# Interface edits in a nanobody designed against a Shewanella DUF1488 protein

The target is a DUF1488 domain-containing protein from Shewanella.

Target sequence: MNQNLIFGDDVTALESAVRFSAQQQGQVIQCLISFSSLTKLSSLLVTVNNAVTVFEQIRFDIEELAEKAIKDELFEDDGSILL

Starting nanobody, numbered sequentially rather than by an antibody scheme: QVQLVESGGGLVQAGGSLRLSCAVSGRFFSLYNSGWFRQAPGKEREFVATISAIDDSTLYADSVKGRFTISRDTAKNMVFLQMNSLKIEDTALYYCAVGHHFSKAPLTSEERYEYWGQGTQVTVSS

Computed backbone of the complex, before any changes:
Amino acid sequence: MNQNLIFGDDVTALESAVRFSAQQQGQVIQCLISFSSLTKLSSLLVTVNNAVTVFEQIRFDIEELAEKAIKDELFEDDGSILL
Amino acid sequence: QVQLVESGGGLVQAGGSLRLSCAVSGRFFSLYNSGWFRQAPGKEREFVATISAIDDSTLYADSVKGRFTISRDTAKNMVFLQMNSLKIEDTALYYCAVGHHFSKAPLTSEERYEYWGQGTQVTVSS
């Protein structure tokens, strides 16, 4: 049975991005979405103070983008996904 | 899944102007790099212009600099190419193309653009 990616609840605001994780067959994939990308998707100005709130409001869209990047194998050199 | 539909092509005299439009479906348009490419009969498709999703910066092929302007309207999911001072050598089928901002190919490369329209014909007559 093919499984979709599983996204974790560990959502953390960093200085200019939000970090979250995906899991594929037990392997953890670290994902980041920049405040710039969050701003463009949400149409809200994103700062460290509201980043997690905005992320949660549009989580489904962000997970869809991450799934696409993972499916297309667009990993950074360190194995992470940068959106 | 992403649909692109170009319009605005046609026959125009040399020295004239045309504006091409491209309607792009989907809710991720604000994060797409958008570009125009063109293909004359018997030639390879070539880069014309691109506008970056990140900062709206633009790049142009040397052959069109100063004459063509790419722009976009993210509220309407539209990409435009304003073509001024048209030359006979600009005759080609013009394609709109978009790709996710996280793609890694160069912005002038066809590989950077995942989704393509069917093209709109521009014919420049003397």

All structures and outcomes described here are computed predictions, not laboratory measurements.

1. The first candidate carries S30N/K104S. In the starting nanobody, the initial reference, S30 of CDR1 hydrogen-bonds to the backbone of target K40, while K104 of CDR3 touches target L74 and forms a salt bridge with E76. The predicted change in binding is a decrease. No reliable complex emerges, so the loss cannot be traced to either edit.

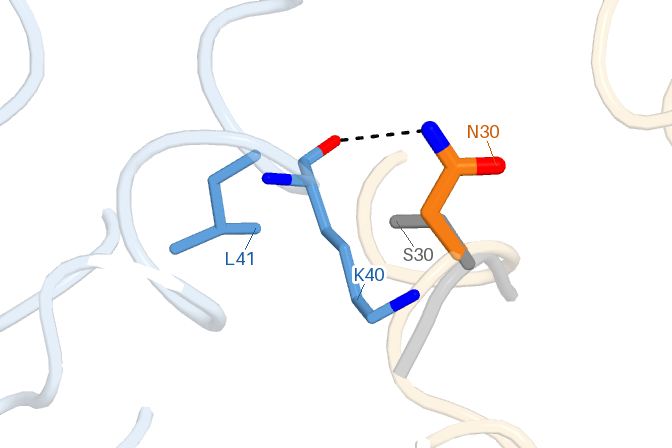
S30N beside target K40 and L41, with the old side chain gray, the new one orange and target residues blue. Only one of the repeated predictions is pictured each time, with dashes for its possible hydrogen bonds; a bond that most other predictions lack is treated as absent in the text.

2. F28S/S30A changes S30 together with F28, whose ring lies against target L41, D61, E64 and L65. This sequence is predicted to bind far more loosely than the reference. Its placement is uncertain, but losing a large hydrophobic side chain is a plausible cause, although the edits are not separated here.

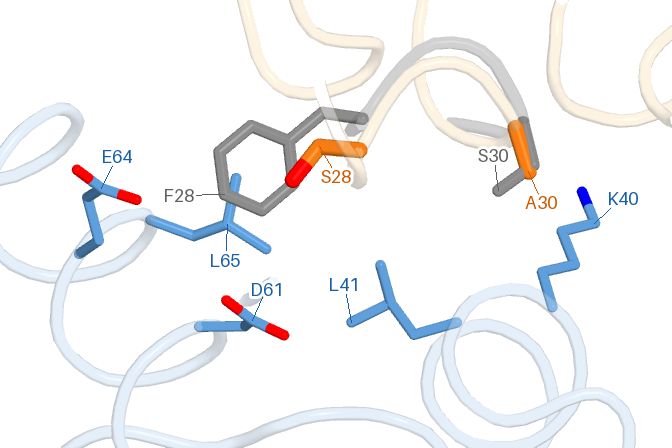
F28S/S30A with target K40, L41, D61, E64 and L65.

3. H100F replaces a CDR3 histidine that rests against target K68. The edit is expected to leave the binder about as potent as the reference and is not kept. F100 reaches target L65 as well as K68, but binder H101 loses contact with target L83, perhaps offsetting the gain.

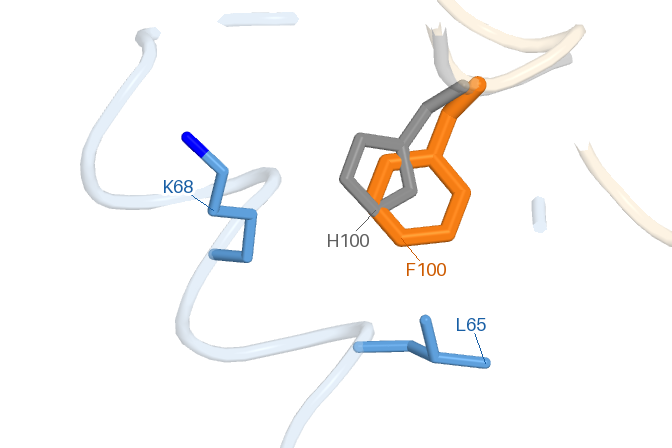
H100F beside target L65 and K68.

4. F102Y adds a hydroxyl to the CDR3 ring that contacts target K68, A69, L74 and L83. As modelled, this variant binds worse. Y102 keeps those contacts except K68, and binder H101 parts from target L83, suggesting that this largely nonpolar site accommodates the hydroxyl poorly.

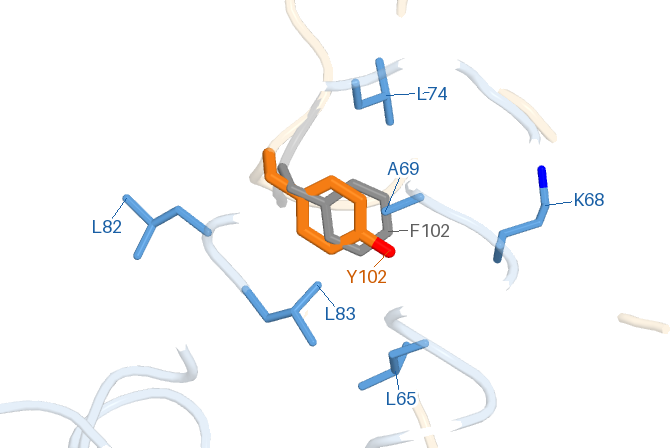
F102Y among target L65, K68, A69, L74, L82 and L83.

5. S30F/L31V changes the serine bonded to target K40 and the leucine lying against target S37, K40 and L41. With both introduced, the computed verdict is a large impairment. No dependable pose is found. Phenylalanine may crowd the site, or the shorter, β-branched valine may fail to reach it.

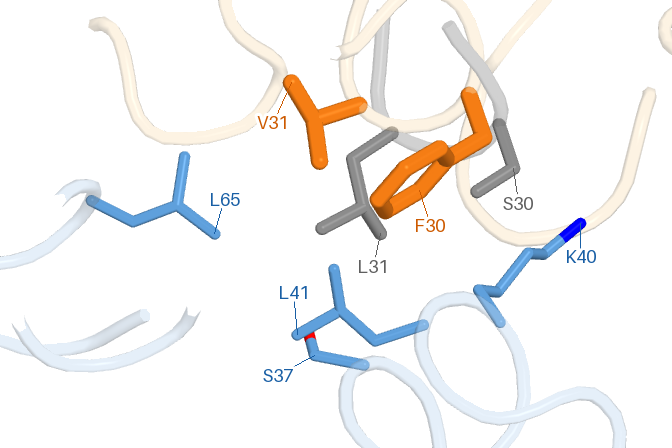
S30F/L31V with target S37, K40, L41 and L65.

6. F102A reduces the side chain contacting target K68, A69, L74 and L83 to a methyl group. In silico, this should lower affinity sharply. The binder no longer has a well-defined placement, which suggests that burial of the ring anchors CDR3.

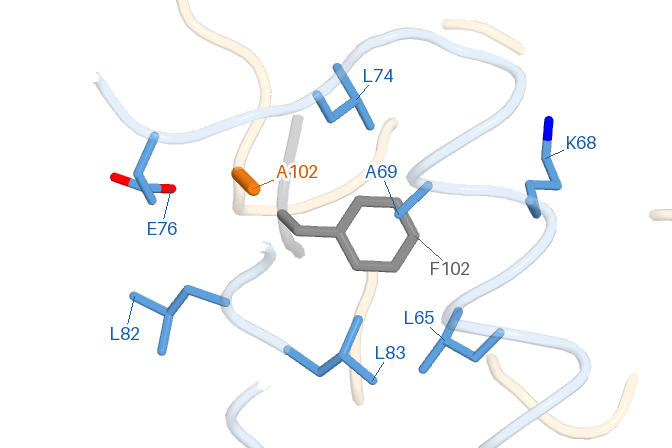
F102A among target L65, K68, A69, L74, E76, L82 and L83.

7. F102S replaces the same ring with a small polar side chain. The predicted change in binding is a large decrease. Again no trustworthy complex results; serine presumably cannot cover the hydrophobic surface of target A69, L74 and L83.

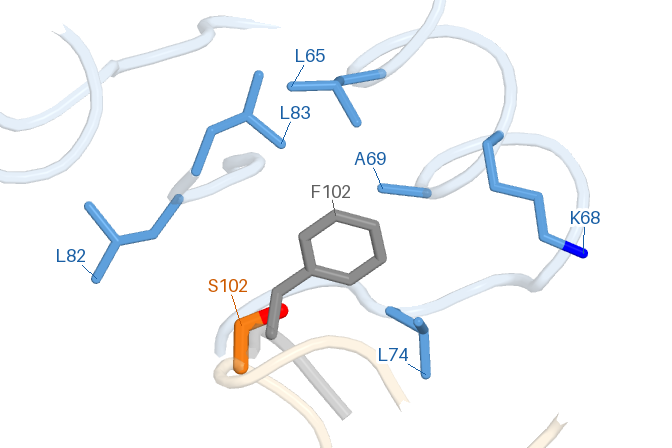
F102S, laid onto the earlier design's pose, with target L65, K68, A69, L74, L82 and L83.

8. R27Y/F28L alters the CDR1 arginine that forms salt bridges with target D61 and E64, and the adjacent ring, which also touches target L41 and L65. The sequence is expected to bind much more loosely. Its contacts cannot be assigned with confidence, but the lost positive charge and the smaller side chain at 28 could both contribute.

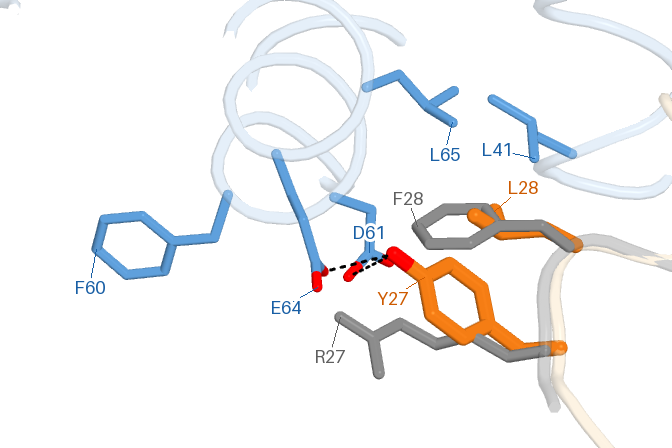
R27Y/F28L with target L41, F60, D61, E64 and L65.

9. R27K/H100F changes the arginine paired with target D61 and E64 and the histidine beside target K68. The edits are predicted to make the binder more potent, and this candidate becomes the reference. K27 keeps both salt bridges, and F100 adds contact with target L65. Binder A53 loses its backbone hydrogen bond to target K40; as in candidate 3, binder H101 leaves target L83, and binder R72 no longer approaches the like-charged K40. Since H100F alone changes little, lysine seems to help, alone or together with F100, though the contacts do not show why.

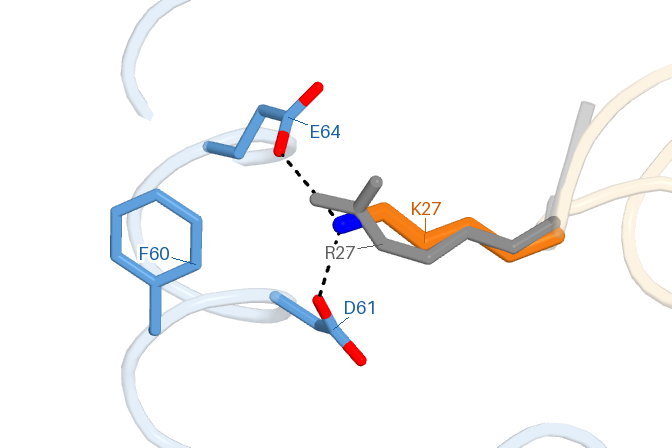
R27K beside target F60, D61 and E64.

10. S30W/K104L replaces the serine against target K40 and the lysine that meets target L74 and E76. This variant binds far worse in the prediction. No credible pose is obtained. Tryptophan may be too bulky, and leucine cannot form a salt bridge, but their separate costs are unknown.

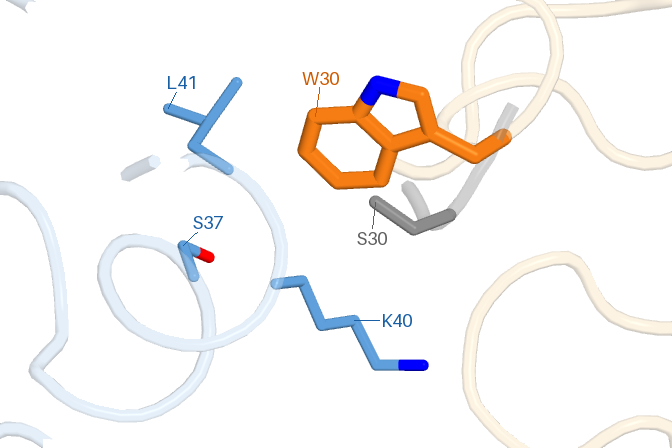
S30W beside target S37, K40 and L41.

11. F100T/Y115R edits two CDR3 aromatics: F100, which lies on target L65 and K68, and Y115, which only grazes K68. With this pair, the computed verdict is severe impairment. The binding geometry is unresolved. Reduced hydrophobic packing and a new positive charge near target K68 are both possible causes.

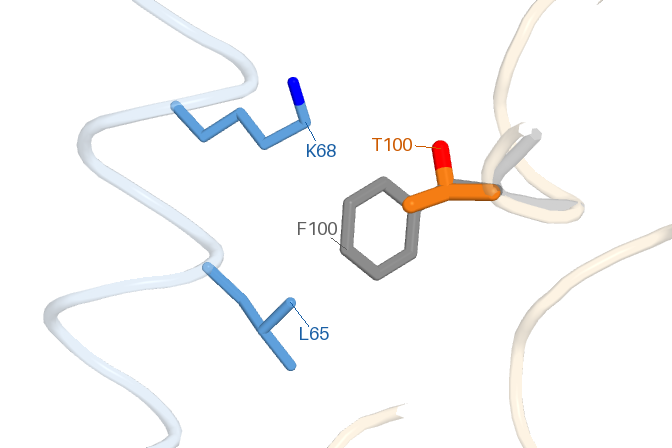
F100T beside target L65 and K68.

12. I54D/S103I changes I54 in CDR2 and S103 in CDR3, which make only marginal contact with target K40 and L74, respectively. In silico, the pair should raise affinity, and both edits enter the reference. D54 forms a salt bridge with target K40, while I103 still only brushes target L74 and binder K104 stops packing against it. The charge pairing is the likelier explanation, but neither edit is tested alone.

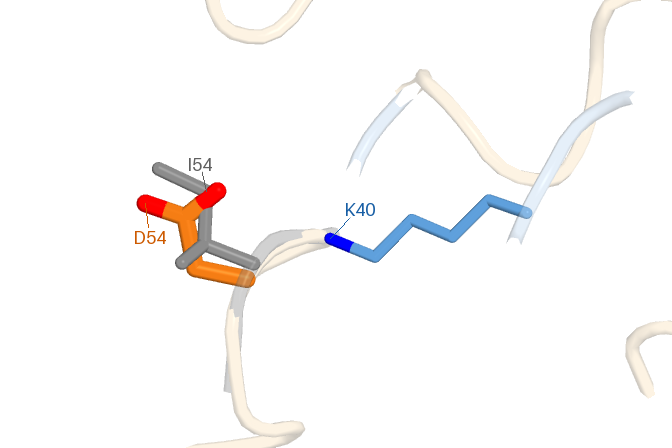
I54D beside target K40.

13. F102L puts an aliphatic side chain in place of the ring now contacting target A69, L74 and L83. The predicted effect on binding is a decrease. L102 merely skims target L74, L82 and L83. Binder F100 gains contact with target L74, but the hydrogen bond from H101 to target S37 and the salt bridge from K104 to target E76 disappear. Hydrophobicity without the ring's size and shape appears insufficient.

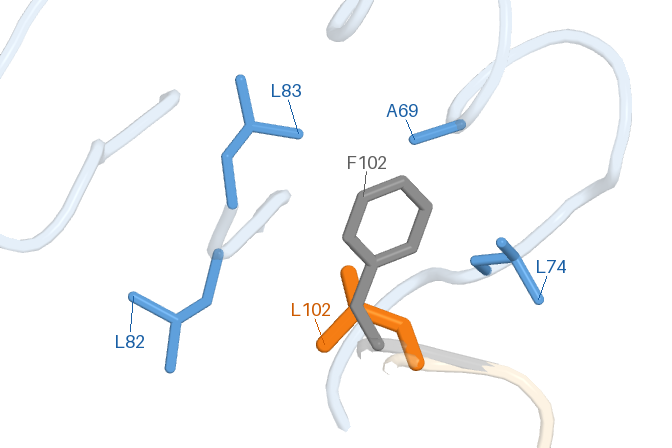
F102L among target A69, L74, L82 and L83.

14. Y32M changes a CDR1 residue with no persistent target contact. The sequence is predicted to bind more tightly and becomes the reference. M32 also lacks a stable contact, although binder K104 gains a hydrogen bond to the backbone of target F75. Direct contacts at 32 do not explain the gain, which may reflect a change in loop conformation.

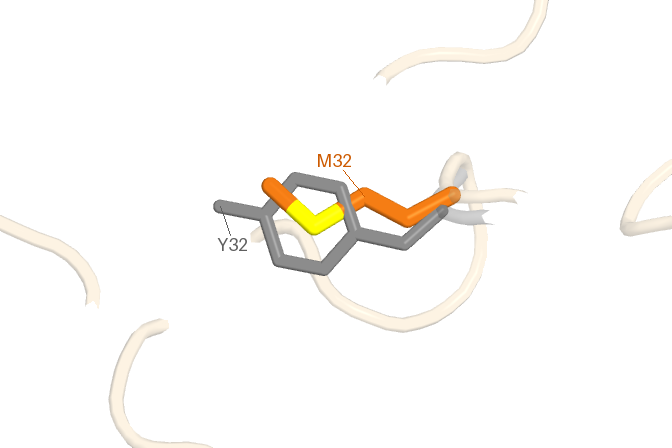
Y32M, with no target residue close enough to be drawn.

15. S30A removes the hydroxyl from the serine bonded to the backbone of target K40. The binder is expected to remain about equally potent, and the reference keeps serine. A30 still touches K40, but the hydrogen bond is lost, as is that from binder K104 to target F75. Both therefore seem dispensable, and F28S becomes the likelier cause of the loss in candidate 2, albeit in a different background.

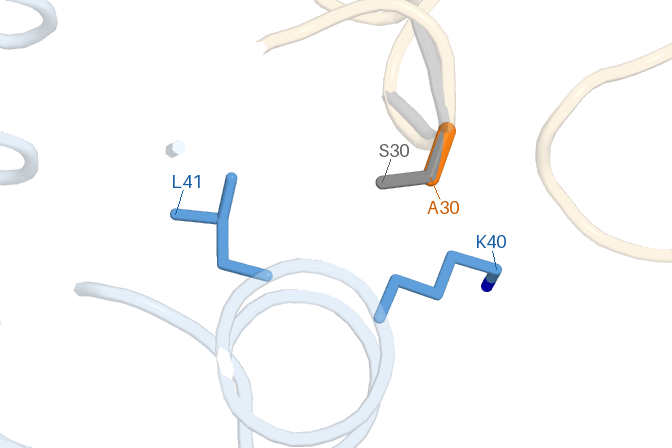
S30A beside target K40 and L41.

16. K27H/D54S replaces the lysine paired with target D61 and E64, and the aspartate that, in this reference, hydrogen-bonds to target K40 through its own backbone. As modelled, the variant binds worse. H27 touches and hydrogen-bonds to target D61 but forms neither salt bridge, while S54 preserves the backbone bond. A mostly neutral histidine probably suits this acidic patch less well, though the lost charge at 54 may also matter.

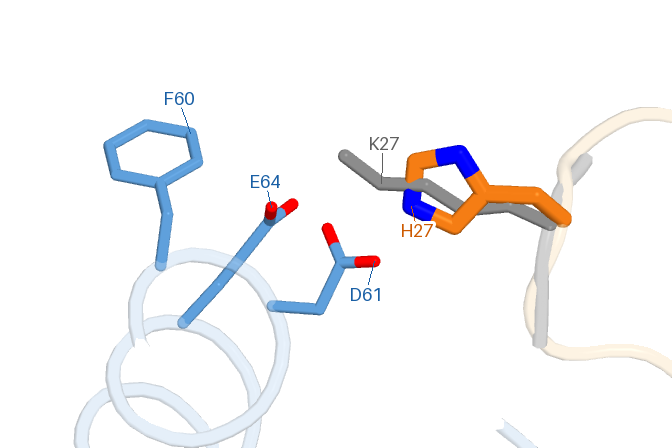
K27H beside target F60, D61 and E64.

17. F28Y/L31W enlarges F28, which contacts target L41, D61, E64 and L65, and L31, which contacts target S37, K40 and L41. With both introduced, the predicted verdict is a large impairment. Y28 hydrogen-bonds to target D61 and E64, W31 bonds to target S37 and extends to L65 and L83, and binder A53 regains its bond to target K40. However, binder K27 loses its packing against target D61 and its salt bridge with E64, and binder S30 loses its hydrogen bond. The larger residues may make their new contacts by displacing more valuable ones.

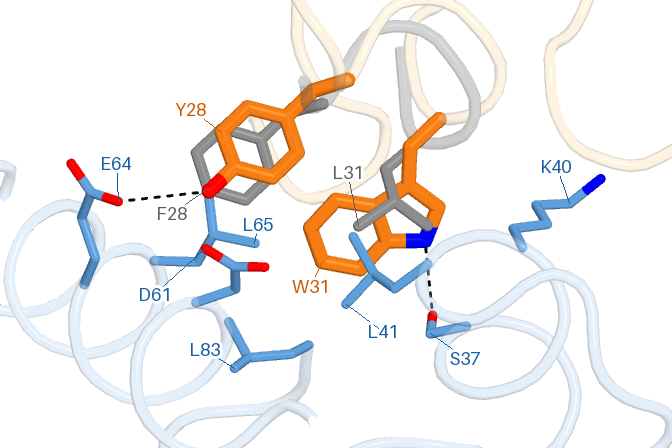
F28Y/L31W with target S37, K40, L41, D61, E64, L65 and L83.

The best design is candidate 14, which carries R27K/Y32M/I54D/H100F/S103I. It is predicted to bind far better than the starting nanobody, and its interface is modelled with confidence.

Final sequence: QVQLVESGGGLVQAGGSLRLSCAVSGKFFSLMNSGWFRQAPGKEREFVATISADDDSTLYADSVKGRFTISRDTAKNMVFLQMNSLKIEDTALYYCAVGFHFIKAPLTSEERYEYWGQGTQVTVSS

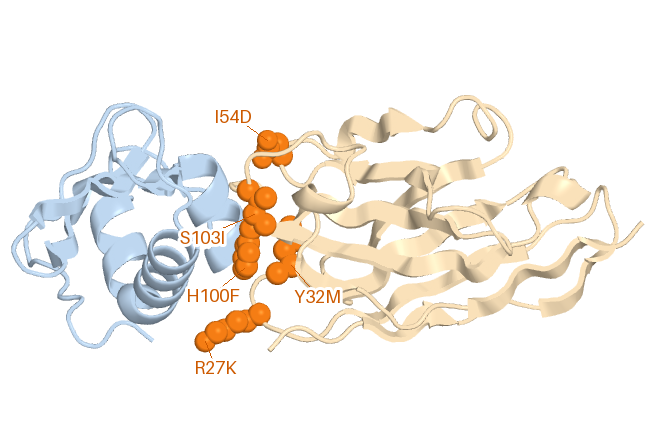
The final complex, with the target pale blue, the binder pale orange and side chains that differ from the start as orange spheres.

Against this target, the predictions favor two hydrophobic anchors bordered by complementary charges. In CDR1, F28 and L31 cover the helical surface around target L41 and L65. In CDR3, F102 sits against target A69, L74 and L83 and is preferred to every replacement tried, while F100 lies on target L65 and K68. Around these anchors, the favored design has lysine at 27 for target D61 and E64, lysine at 104 for target E76, glutamate at 114 for target K68, and aspartate at 54 near target K40, although that last salt bridge is absent from the final model. Serine or alanine serves at 30, and methionine at 32 appears to help indirectly.

The predictions argue against shrinking F102 or adding a hydroxyl to it. Less certainly, because the edits come in pairs, they also disfavor resizing binder residues 28 and 31, adding bulk at 30, removing the positive charge at 27 or 104, and combining threonine at 100 with arginine at 115.